Our target is a polyketide cyclase / dehydrase and lipid transport protein from an unclassified Amycolatopsis, and our binder is a nanobody, numbered here simply from one end of its chain to the other.

Target sequence: MLAEAAGVVPRPPDEVFERLRGWLTAGGHPMRMDVDADRGFVAVQGGWWYRGEYRVTADPAGSRVEHRVVNAAEWGRWGVPLANRFFLGYREKVAAGFAGLLRELGGPE

Starting binder sequence: QVQLVESGGGLVQAGDSLRLSCAASGRTLDVSAMGWFRQAPGKERERVASINTDSGSTDYADSVKGRFTISRDNAKRTLYLQMNTLKPEDTAVYYCAAQDFVFRAYWGQGTQVTVSS

Predicted structure:
């Protein structure tokens, strides 16, 4: 696991999940998108090194949204050890992007 | 919000070179990866070359290794694909693509590359 983030959105899980799917495709469909709607799971791969996973579950305040970044292929991890400082900056950018996503998922629209 | 516009496509003969350009605008600091994809008629879109904006790592499809080179000019917000020793099999619409740090994808409109025998 390369990065993770989680937060709560004050909307029902089915609504948040559909908003998330729409958000992920708004700029065009990814090369690969895996959906398990019964489990509130969606994952995206762009044909690059990383896979982004999302899970939406119920929370007393609405929905909990979890995000994980994982290696897309086992041998694709060979480039990762050279980038220890790169992972610190990467995780900060993931966290910032995720905070922006949560604001959009919870927003009026 | 990232907008991508490709240019540099055209009709060339086998063995020729072309350089594709992709001008990026908008929130380009939010992208984690950029790449070139292509789609030939009747085929699925395939990755041609990619660059990780954090690590600088590049990767290529086997069919283009040694012939194609991906590069970036960060000052001009431009991604390039240098295509050498072109073959008829390289005929396709080439798309510039980017991905942000939370996996939203952005695609350009595509530029046609046609390689005749």
């Amino acid at each position: 696991m390369l990065a993770e983030a989680a937060g709560v959105v004050p909307r029902p899980p089915d609504e948040v999940f559909e908003r998330l799917r729409g958000w992920l495709t708004a700029g065009g469909h990814p090369m690969r998108m895996d959906v398990d709607a019964d489990r509130g799971f969606v994952a995206v791969q762009g044909g690059w090194w990383y896979r982004g996973e999302y899970r939406v579950t119920a929370d007393p305040a609405g929905s909990r949204v979890e995000h994980r970044v994982v290696n897309a292929a086992e041998w694709g991890r060979w480039g990762v050890p050279l980038a220890n400082r790169f992972f610190l900056g990467y995780r900060e950018k993931v966290a910032a992007g995720f905070a922006g996503l949560l604001r959009e998922l919870g927003g009026p629209e | 919000q990232v907008q991508l516009v490709e240019s540099g496509g055209g009709l060339v003969q086998a063995g020729d070179s072309l350089r594709l350009s992709c001008a990026a605008s908008g929130r380009t600091l939010d992208v984690s990866a950029m790449g070139w994809f292509r789609q030939a008629p009747g085929k699925e879109r395939e990755r041609v070359a990619s660059i990780n904006t954090d690590s600088g790592s590049t990767d290529y499809a086997d069919s283009v290794k040694g012939r194609f080179t991906i590069s970036r000019d960060n000052a001009k917000r431009t991604l390039y694909l240098q295509m050498n020793t072109l073959k008829p099999e390289d005929t396709a619409v080439y798309y510039c693509a980017a991905q942000d740090f939370v996996f939203r994808a952005y695609w350009g409109q595509g530029t046609q590359v046609t390689v005749s025998s």

Everything that follows, structures and verdicts alike, is computed; nobody has measured any of this binding in an assay.

Problem: We begin with the starting binder as the best design so far. Gly35, in the binder's first loop, only grazes the target's Trp48, and Tyr106, in the third loop, only grazes the target's Gly27. Say we engineered Gly35Tyr and Tyr106Gly into the binder. Gain, loss, or no real change in predicted binding?

Solution: No real change is predicted, so the best design so far stays as it is. Tyr35 now rests against the target's Met31 and Gly47, but the whole pose shifts, and binder residues Ala33 and Phe37 lose their contact with Trp48. Perhaps the new contacts roughly pay for the lost ones.

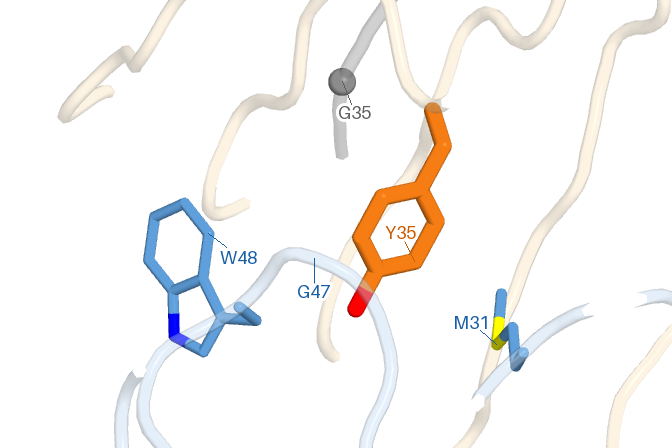
Gly35Tyr in close-up, with the old side chain gray, the new one orange, and the target's Met31, Gly47 and Trp48 blue. The close-ups each come from a single predicted structure, whose polar contacts are dashed; the discussion ignores those that don't recur across predictions.

Problem: Now four mutations together: Gly35Met, Thr58Trp, Phe101Tyr and Arg104Trp. Gly35 and Thr58 have only slight contact with the target. Phe101, in the third loop, lies against the target's Tyr90, Lys93 and Val94. Arg104, in the same loop, lies against the target's Trp23 and its side chain hydrogen-bonds to that residue's backbone. Does this set improve predicted binding, or is it a liability?

Solution: It's a liability, and a large one by prediction; the mutant is dropped. Tyr101 keeps its neighbors, but Trp104 leaves Trp23 for the target's Pro30, Val44, Gly46 and Tyr50, and the pose shifts. Trp104 lacks arginine's charge and no longer makes the hydrogen bond, which may be part of the trouble, though four changes share the blame.

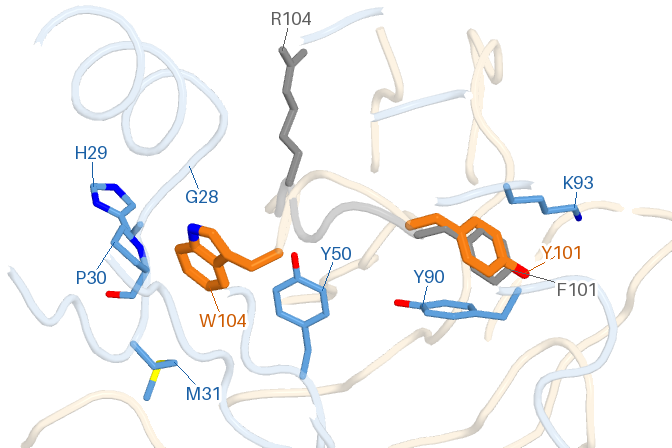
Arg104Trp and Phe101Tyr, with the target's Gly28, His29, Pro30, Met31, Tyr50, Tyr90 and Lys93.

Problem: Back to the best design so far, and the same two spots in the third loop. Phe101 still sits on Tyr90, Lys93 and Val94, and Arg104 still holds Trp23. Do Phe101Gln and Arg104Leu make the modelled binder–target association less stable?

Solution: Yes, far less stable, according to the prediction, and the mutant is set aside. The model cannot settle on a trustworthy placement, so there are no new contacts to read. One inference is that glutamine gives up an aromatic surface and leucine gives up a charged, hydrogen-bonding one.

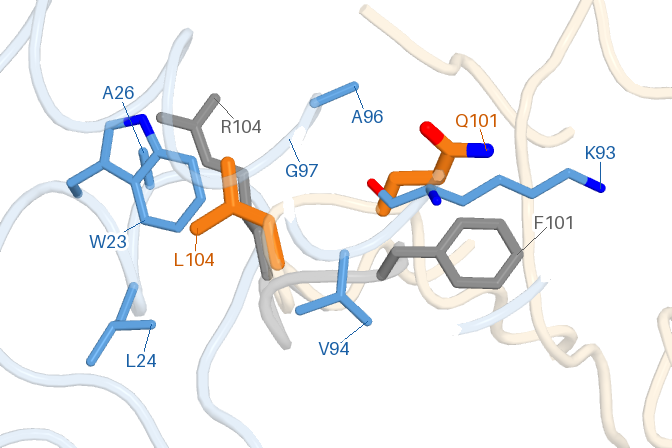
Arg104Leu and Phe101Gln, with the target's Trp23, Leu24, Ala26, Lys93, Val94, Ala96 and Gly97.

Problem: Consider Ala33Gln, Ser50Pro, Ser55Thr and Arg104Ser. In the binder's first loop, Ala33 touches the target's Trp48. In the second, Ser50 touches Trp48 and Trp49, while Ser55 has no steady partner. Arg104 is our familiar hold on Trp23. Would this variant hurt the binder's predicted grip on the target?

Solution: Yes, it is predicted to weaken binding greatly, and we keep the best design so far. Again the modelled complex is too uncertain to interpret. Serine is too short and uncharged to stand in for arginine, a plausible contributor, but nothing here separates the four mutations.

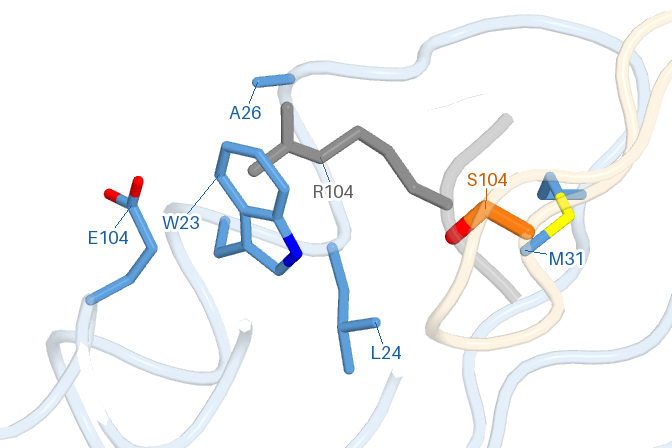
Arg104Ser, with the target's Trp23, Leu24, Ala26, Met31 and Glu104.

Problem: Ser50Tyr and Phe103Tyr: keep or toss, going by predicted binding? Ser50 touches the target's Trp48 and Trp49. Phe103, in the third loop, is surrounded by the target's Val44, Tyr50, Arg51, Gly52, His67 and Val69.

Solution: Toss; predicted binding worsens by a large margin. Tyr50 keeps both tryptophans and adds the target's Trp78. Tyr103 hydrogen-bonds to the backbone of the target's Tyr50 but loses His67 and Val69. Elsewhere, the binder's Asn52 leaves Trp49 and its Ala97 leaves Trp48. Those losses may matter, but the pair of mutations can't be untangled.

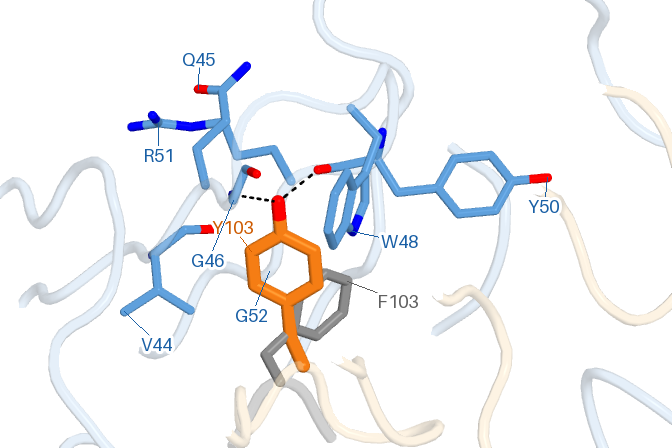
Phe103Tyr, with the target's Val44, Gln45, Gly46, Trp48, Tyr50, Arg51 and Gly52.

Problem: Here are Met34Glu, Asn52Phe, Val102Tyr and Arg104Met. Met34 only brushes Trp48, and Asn52 lies against Trp49. Val102, in the third loop, nestles against the target's Trp23, Gly97 and Phe98, and its backbone hydrogen-bonds to the target's Tyr54. Arg104 holds Trp23. Could you give me your verdict on this set: a help, a hindrance, or neither for predicted binding?

Solution: A hindrance, and a severe one by prediction, so the mutant goes no further. The model offers no dependable placement for any of the four. Tyrosine is much larger than valine and may not fit at 102, though that is only one suspect among several.

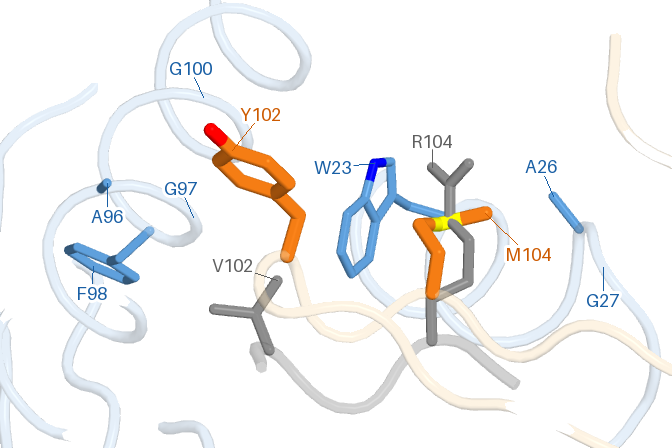
Val102Tyr and Arg104Met, with the target's Trp23, Ala26, Gly27, Ala96, Gly97, Phe98 and Gly100.

Problem: A single mutation this time, which makes for a cleaner lesson. Asp54, in the binder's second loop, touches the target's Phe86. Say we engineered Asp54Glu into the binder. Gain, loss, or no real change in predicted binding?

Solution: No real change in the prediction, and the best design so far keeps its aspartate. Glu54 still touches Phe86, and it also reaches Lys93 to form a salt bridge. Why no gain? Perhaps because water competes for charged groups, so that a new salt bridge can add little overall.

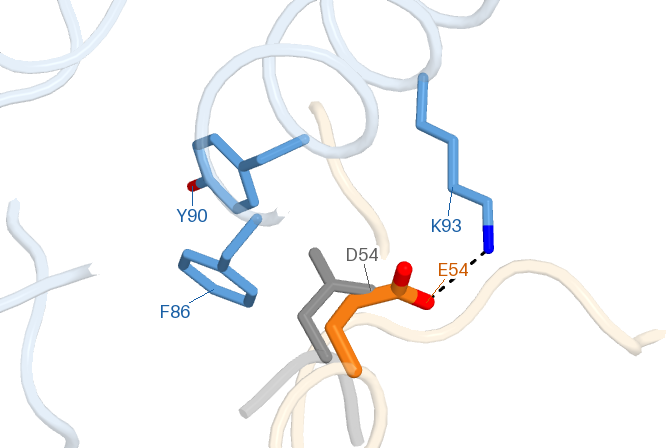
Asp54Glu, with the target's Phe86, Tyr90 and Lys93.

Problem: Another single mutation. Phe101 lies against the target's Tyr90, Lys93 and Val94. Does Phe101Tyr improve predicted binding, or is it a liability?

Solution: It improves predicted binding, and this mutant becomes the best design so far. Tyr101 keeps all three neighbors and adds a hydrogen bond to Lys93. The likely reason is that tyrosine keeps the aromatic ring while its hydroxyl gives the lysine a polar partner.

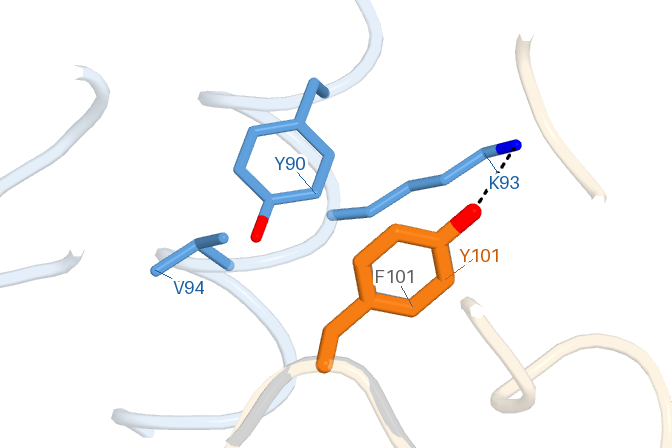
Phe101Tyr, with the target's Tyr90, Lys93 and Val94.

Problem: With Tyr101 in place, take Ser55Phe, Val102Arg, Phe103Trp and Arg104Leu. Ser55 has slight contact with the target's Pro81 and Leu82. Val102 sits against Trp23, Gly97 and Phe98, Phe103 keeps its wide set of neighbors around Tyr50, and Arg104 holds Trp23. Do these mutations make the predicted association less stable?

Solution: Yes, much less stable by prediction, and the best design so far is unchanged. No reliable pose emerges. Arginine would bring a charge to a place where valine meets the nonpolar faces of Trp23 and Phe98, which could hurt, but three other mutations came with it.

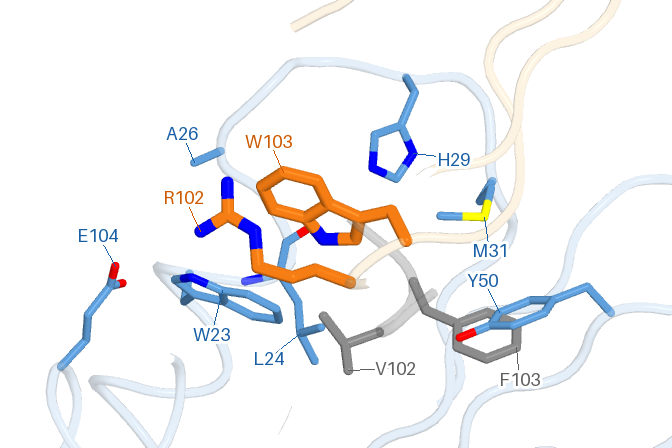
Phe103Trp and Val102Arg, with the target's Trp23, Leu24, Ala26, His29, Met31, Tyr50 and Glu104.

Problem: Now Ser32Ile, Ile51Val, Ser55Arg and Tyr106Ile. All four old residues touch the target only lightly: Ser32 at Tyr90, Ile51 at Trp49, Ser55 at Pro81 and Leu82, Tyr106 at Gly27. Would this variant hurt the binder's predicted grip?

Solution: Yes, it is predicted to weaken binding greatly, so it is discarded. Ile32 settles against Tyr90, but the other three new residues find no steady partner. The pose shifts, and two hydrogen bonds vanish: Tyr101 to Lys93, and Arg104 to the backbone of Trp23. Losing those polar contacts probably contributes.

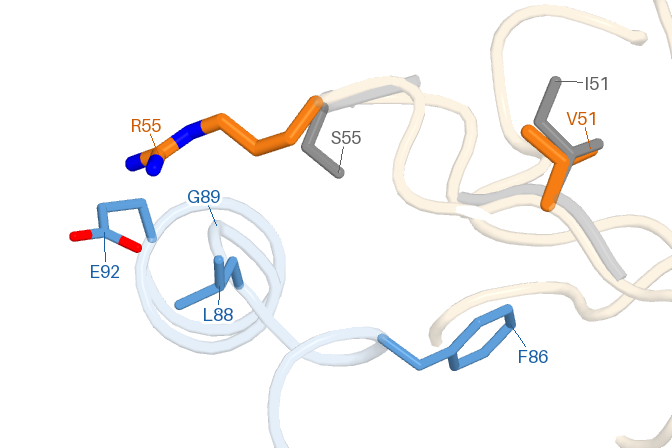
Ser55Arg and Ile51Val, with the target's Phe86, Leu88, Gly89 and Glu92.

Problem: Ser50Ala and Ser57Ala: keep or toss, going by predicted binding? Both residues belong to the second loop. Ser50 touches Trp48 and Trp49, and Ser57 touches Pro81.

Solution: Either. Predicted binding is about the same, and the best design so far keeps its serines. Ala50 still meets both tryptophans, while Ala57 gives up Pro81 and just grazes Trp49. It seems that neither serine's hydroxyl is doing much work here.

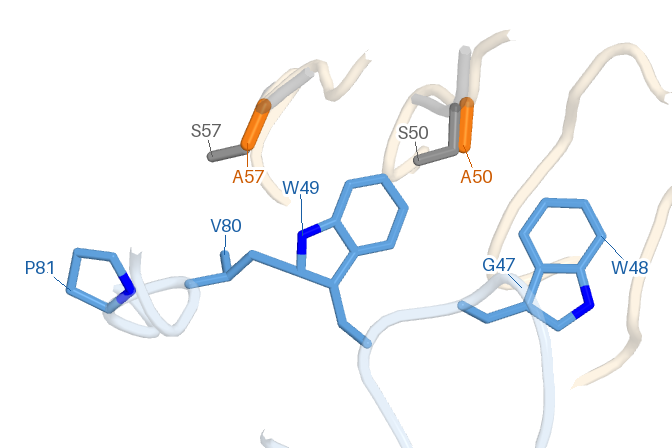
Ser50Ala and Ser57Ala, with the target's Gly47, Trp48, Trp49, Val80 and Pro81.

Problem: Next come Ile51Asn, Asp59Pro, Tyr101Ile and Phe103Leu. Ile51 brushes Trp49, and Asp59 brushes the target's Trp49, Arg77 and Trp78. Tyr101 has its three neighbors and its hydrogen bond to Lys93, and Phe103 its broad contacts from Val44 to Val69. Your verdict: a help, a hindrance, or neither for predicted binding?

Solution: A hindrance, with a large predicted loss, and we return to the best design so far. The model commits to no clear arrangement. Isoleucine has neither an aromatic ring nor a hydroxyl to offer Lys93, which may explain some of the damage, but not provably all of it.

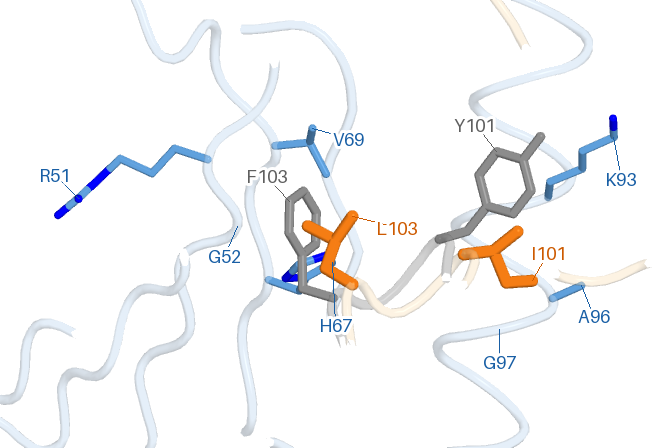
Phe103Leu and Tyr101Ile, with the target's Arg51, Gly52, His67, Val69, Lys93, Ala96 and Gly97.

Problem: Say we engineered Ser32Asp, Ser50Ala, Asp54Glu and Arg104Asp into the binder. Ser32 barely meets Tyr90, Ser50 touches Trp48 and Trp49, Asp54 now has a salt bridge with Lys93, and Arg104 holds Trp23. Gain, loss, or no real change in predicted binding?

Solution: Loss, and a large one, the model predicts; the mutant is left behind. Its pose is too doubtful to give contacts. We have met Ser50Ala and Asp54Glu in roughly neutral mutants, so suspicion falls on the other two. At 104 the charge flips from positive to negative, a plausible cause.

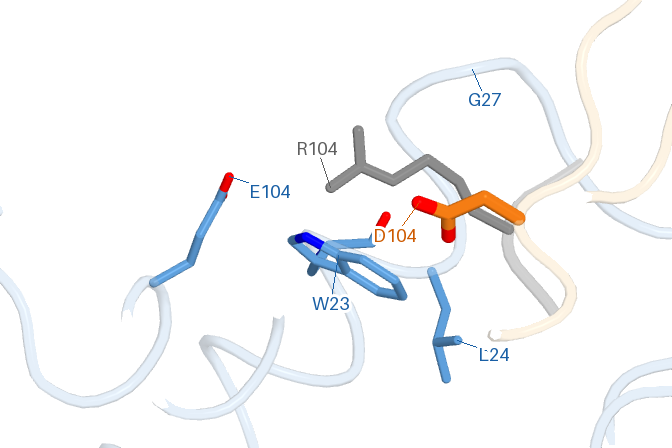
Arg104Asp, with the target's Trp23, Leu24, Gly27 and Glu104.

Problem: Two mutations, Ser55Asp and Val102Ile. Ser55 only skims Pro81 and Leu82. Val102 touches Trp23, Gly97 and Phe98, with its backbone hydrogen-bonded to Tyr54. Does this pair improve predicted binding, or is it a liability?

Solution: It's a liability, again a large one by prediction, and it is not carried forward. Yet look at the contacts: Asp55 touches Phe86, and Ile102 keeps everything valine had and adds Val94. The contacts don't explain this result, and the two mutations were not tested apart.

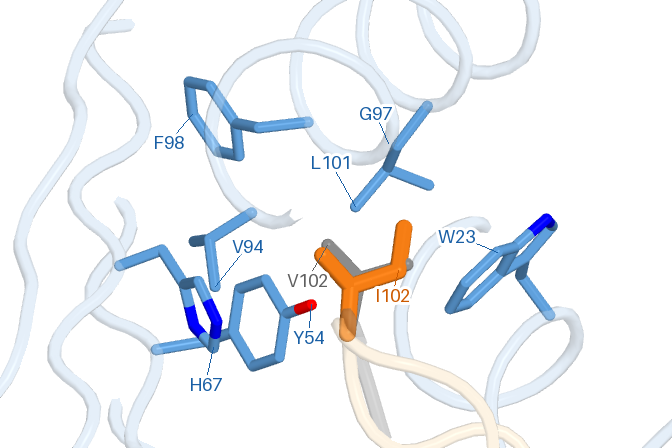
Val102Ile, with the target's Trp23, Tyr54, His67, Val94, Gly97, Phe98 and Leu101.

Problem: Ala33, in the first loop, touches Trp48, and Asp100, in the third, barely touches Trp23. Do Ala33Val and Asp100Thr make the predicted association less stable?

Solution: No, the association is predicted to become more stable, and this mutant is the new best design so far. Val33 touches both Trp48 and Trp49, while Thr100 has no steady contact. The larger nonpolar side chain at 33 probably suits the two tryptophans, though the mutations were made together.

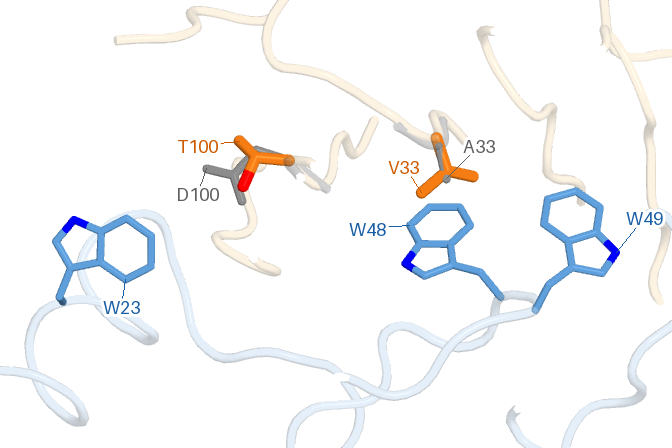
Ala33Val and Asp100Thr, with the target's Trp23, Trp48 and Trp49.

Problem: Building on that, take Val31Leu, Ser55Thr, Ser57Ile and Ala105Phe. Val31 has no steady contact, Ser55 touches Pro81, Ser57 grazes Trp49, and Ala105, in the third loop, grazes the target's Leu24, Gly27 and Gly28. Would this variant hurt the binder's predicted grip?

Solution: No, it is predicted to improve it, and the mutant becomes the best design so far. Phe105 now lies against Pro30, Val44, Gln45 and Gly46. Thr55 hydrogen-bonds to the target's Asn84 and touches Phe87, Ile57 also touches Asn84, and Leu31 still touches nothing steadily. Phe105's large nonpolar surface is a likely contributor, not a proven one.

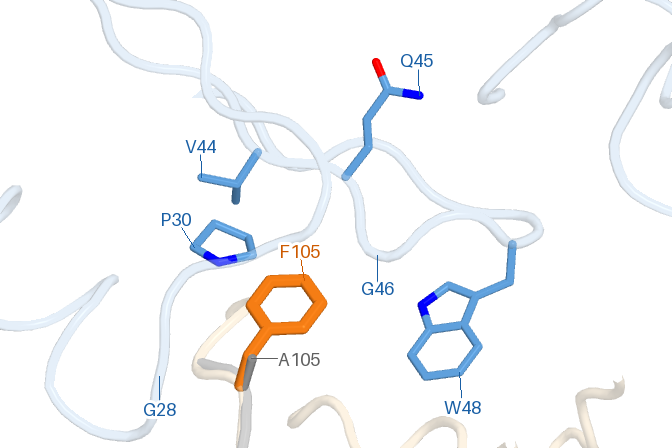
Ala105Phe, with the target's Gly28, Pro30, Val44, Gln45, Gly46 and Trp48.

Problem: Ser50Met, Ile57Leu, Phe103Gly and Phe105His: keep or toss, going by predicted binding? Ser50 touches Trp48 and Trp49, Ile57 touches Asn84, Phe103 has its wide contacts around Tyr50, and Phe105 has those we just saw.

Solution: Keep; predicted binding improves, and this mutant takes over as the best design so far. Met50 rests on Trp48, Leu57 has only light contact, and His105 keeps Pro30, Val44 and Gly46. Gly103 gives up its side-chain contacts, though its backbone hydrogen-bonds to Tyr50. Nearby, the binder's Asn52 and Asp59 now touch Trp48, and Gln99 touches Tyr50. The contacts alone don't show why so much lost surface at 103 is affordable.

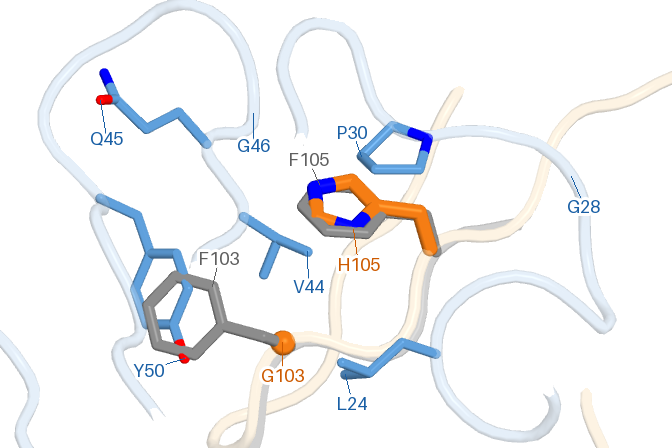
Phe105His and Phe103Gly, with the target's Leu24, Gly28, Pro30, Val44, Gln45, Gly46 and Tyr50.

That last mutant is the best of all, predicted to bind far better than the starting binder.

Final binder sequence: QVQLVESGGGLVQAGDSLRLSCAASGRTLDLSVMGWFRQAPGKERERVAMINTDTGLTDYADSVKGRFTISRDNAKRTLYLQMNTLKPEDTAVYYCAAQTYVGRHYWGQGTQVTVSS

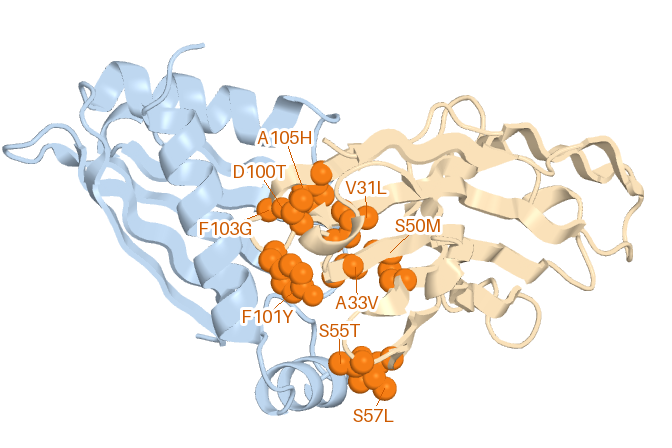
The whole final complex, target pale blue and binder pale orange, with side chains that differ from the start shown as orange spheres.

So what does this target want from a binder? The clearest answer is at position 101, where the predictions favor tyrosine: an aromatic ring for Tyr90 and Val94, a hydroxyl for Lys93. Gln and Ile there appear only in losing mutants. At 54, an acid faces Lys93, and aspartate serves about as well as glutamate.

The predictions also favor leaving Val102 and Arg104 alone. Every mutant that changed either one lost badly, but always with other mutations aboard, so the case is strong rather than closed. Arginine's charged, hydrogen-bonding side chain at 104 is the one to keep beside Trp23.

Facing Trp48 and Trp49, a modest nonpolar side chain looks suitable: valine at 33, methionine at 50, where alanine is also tolerated. Gln33, Pro50 and Tyr50 appear only in losing company. At 105, Phe and then His both arrived in improved mutants, so a ring near Pro30 and Val44 seems welcome.

Position 103 stays open: Tyr, Trp and Leu came with losses and Gly with a gain, never alone. What to avoid, then, is disturbing 101, 102 and 104, and crediting any one mutation for what a group did.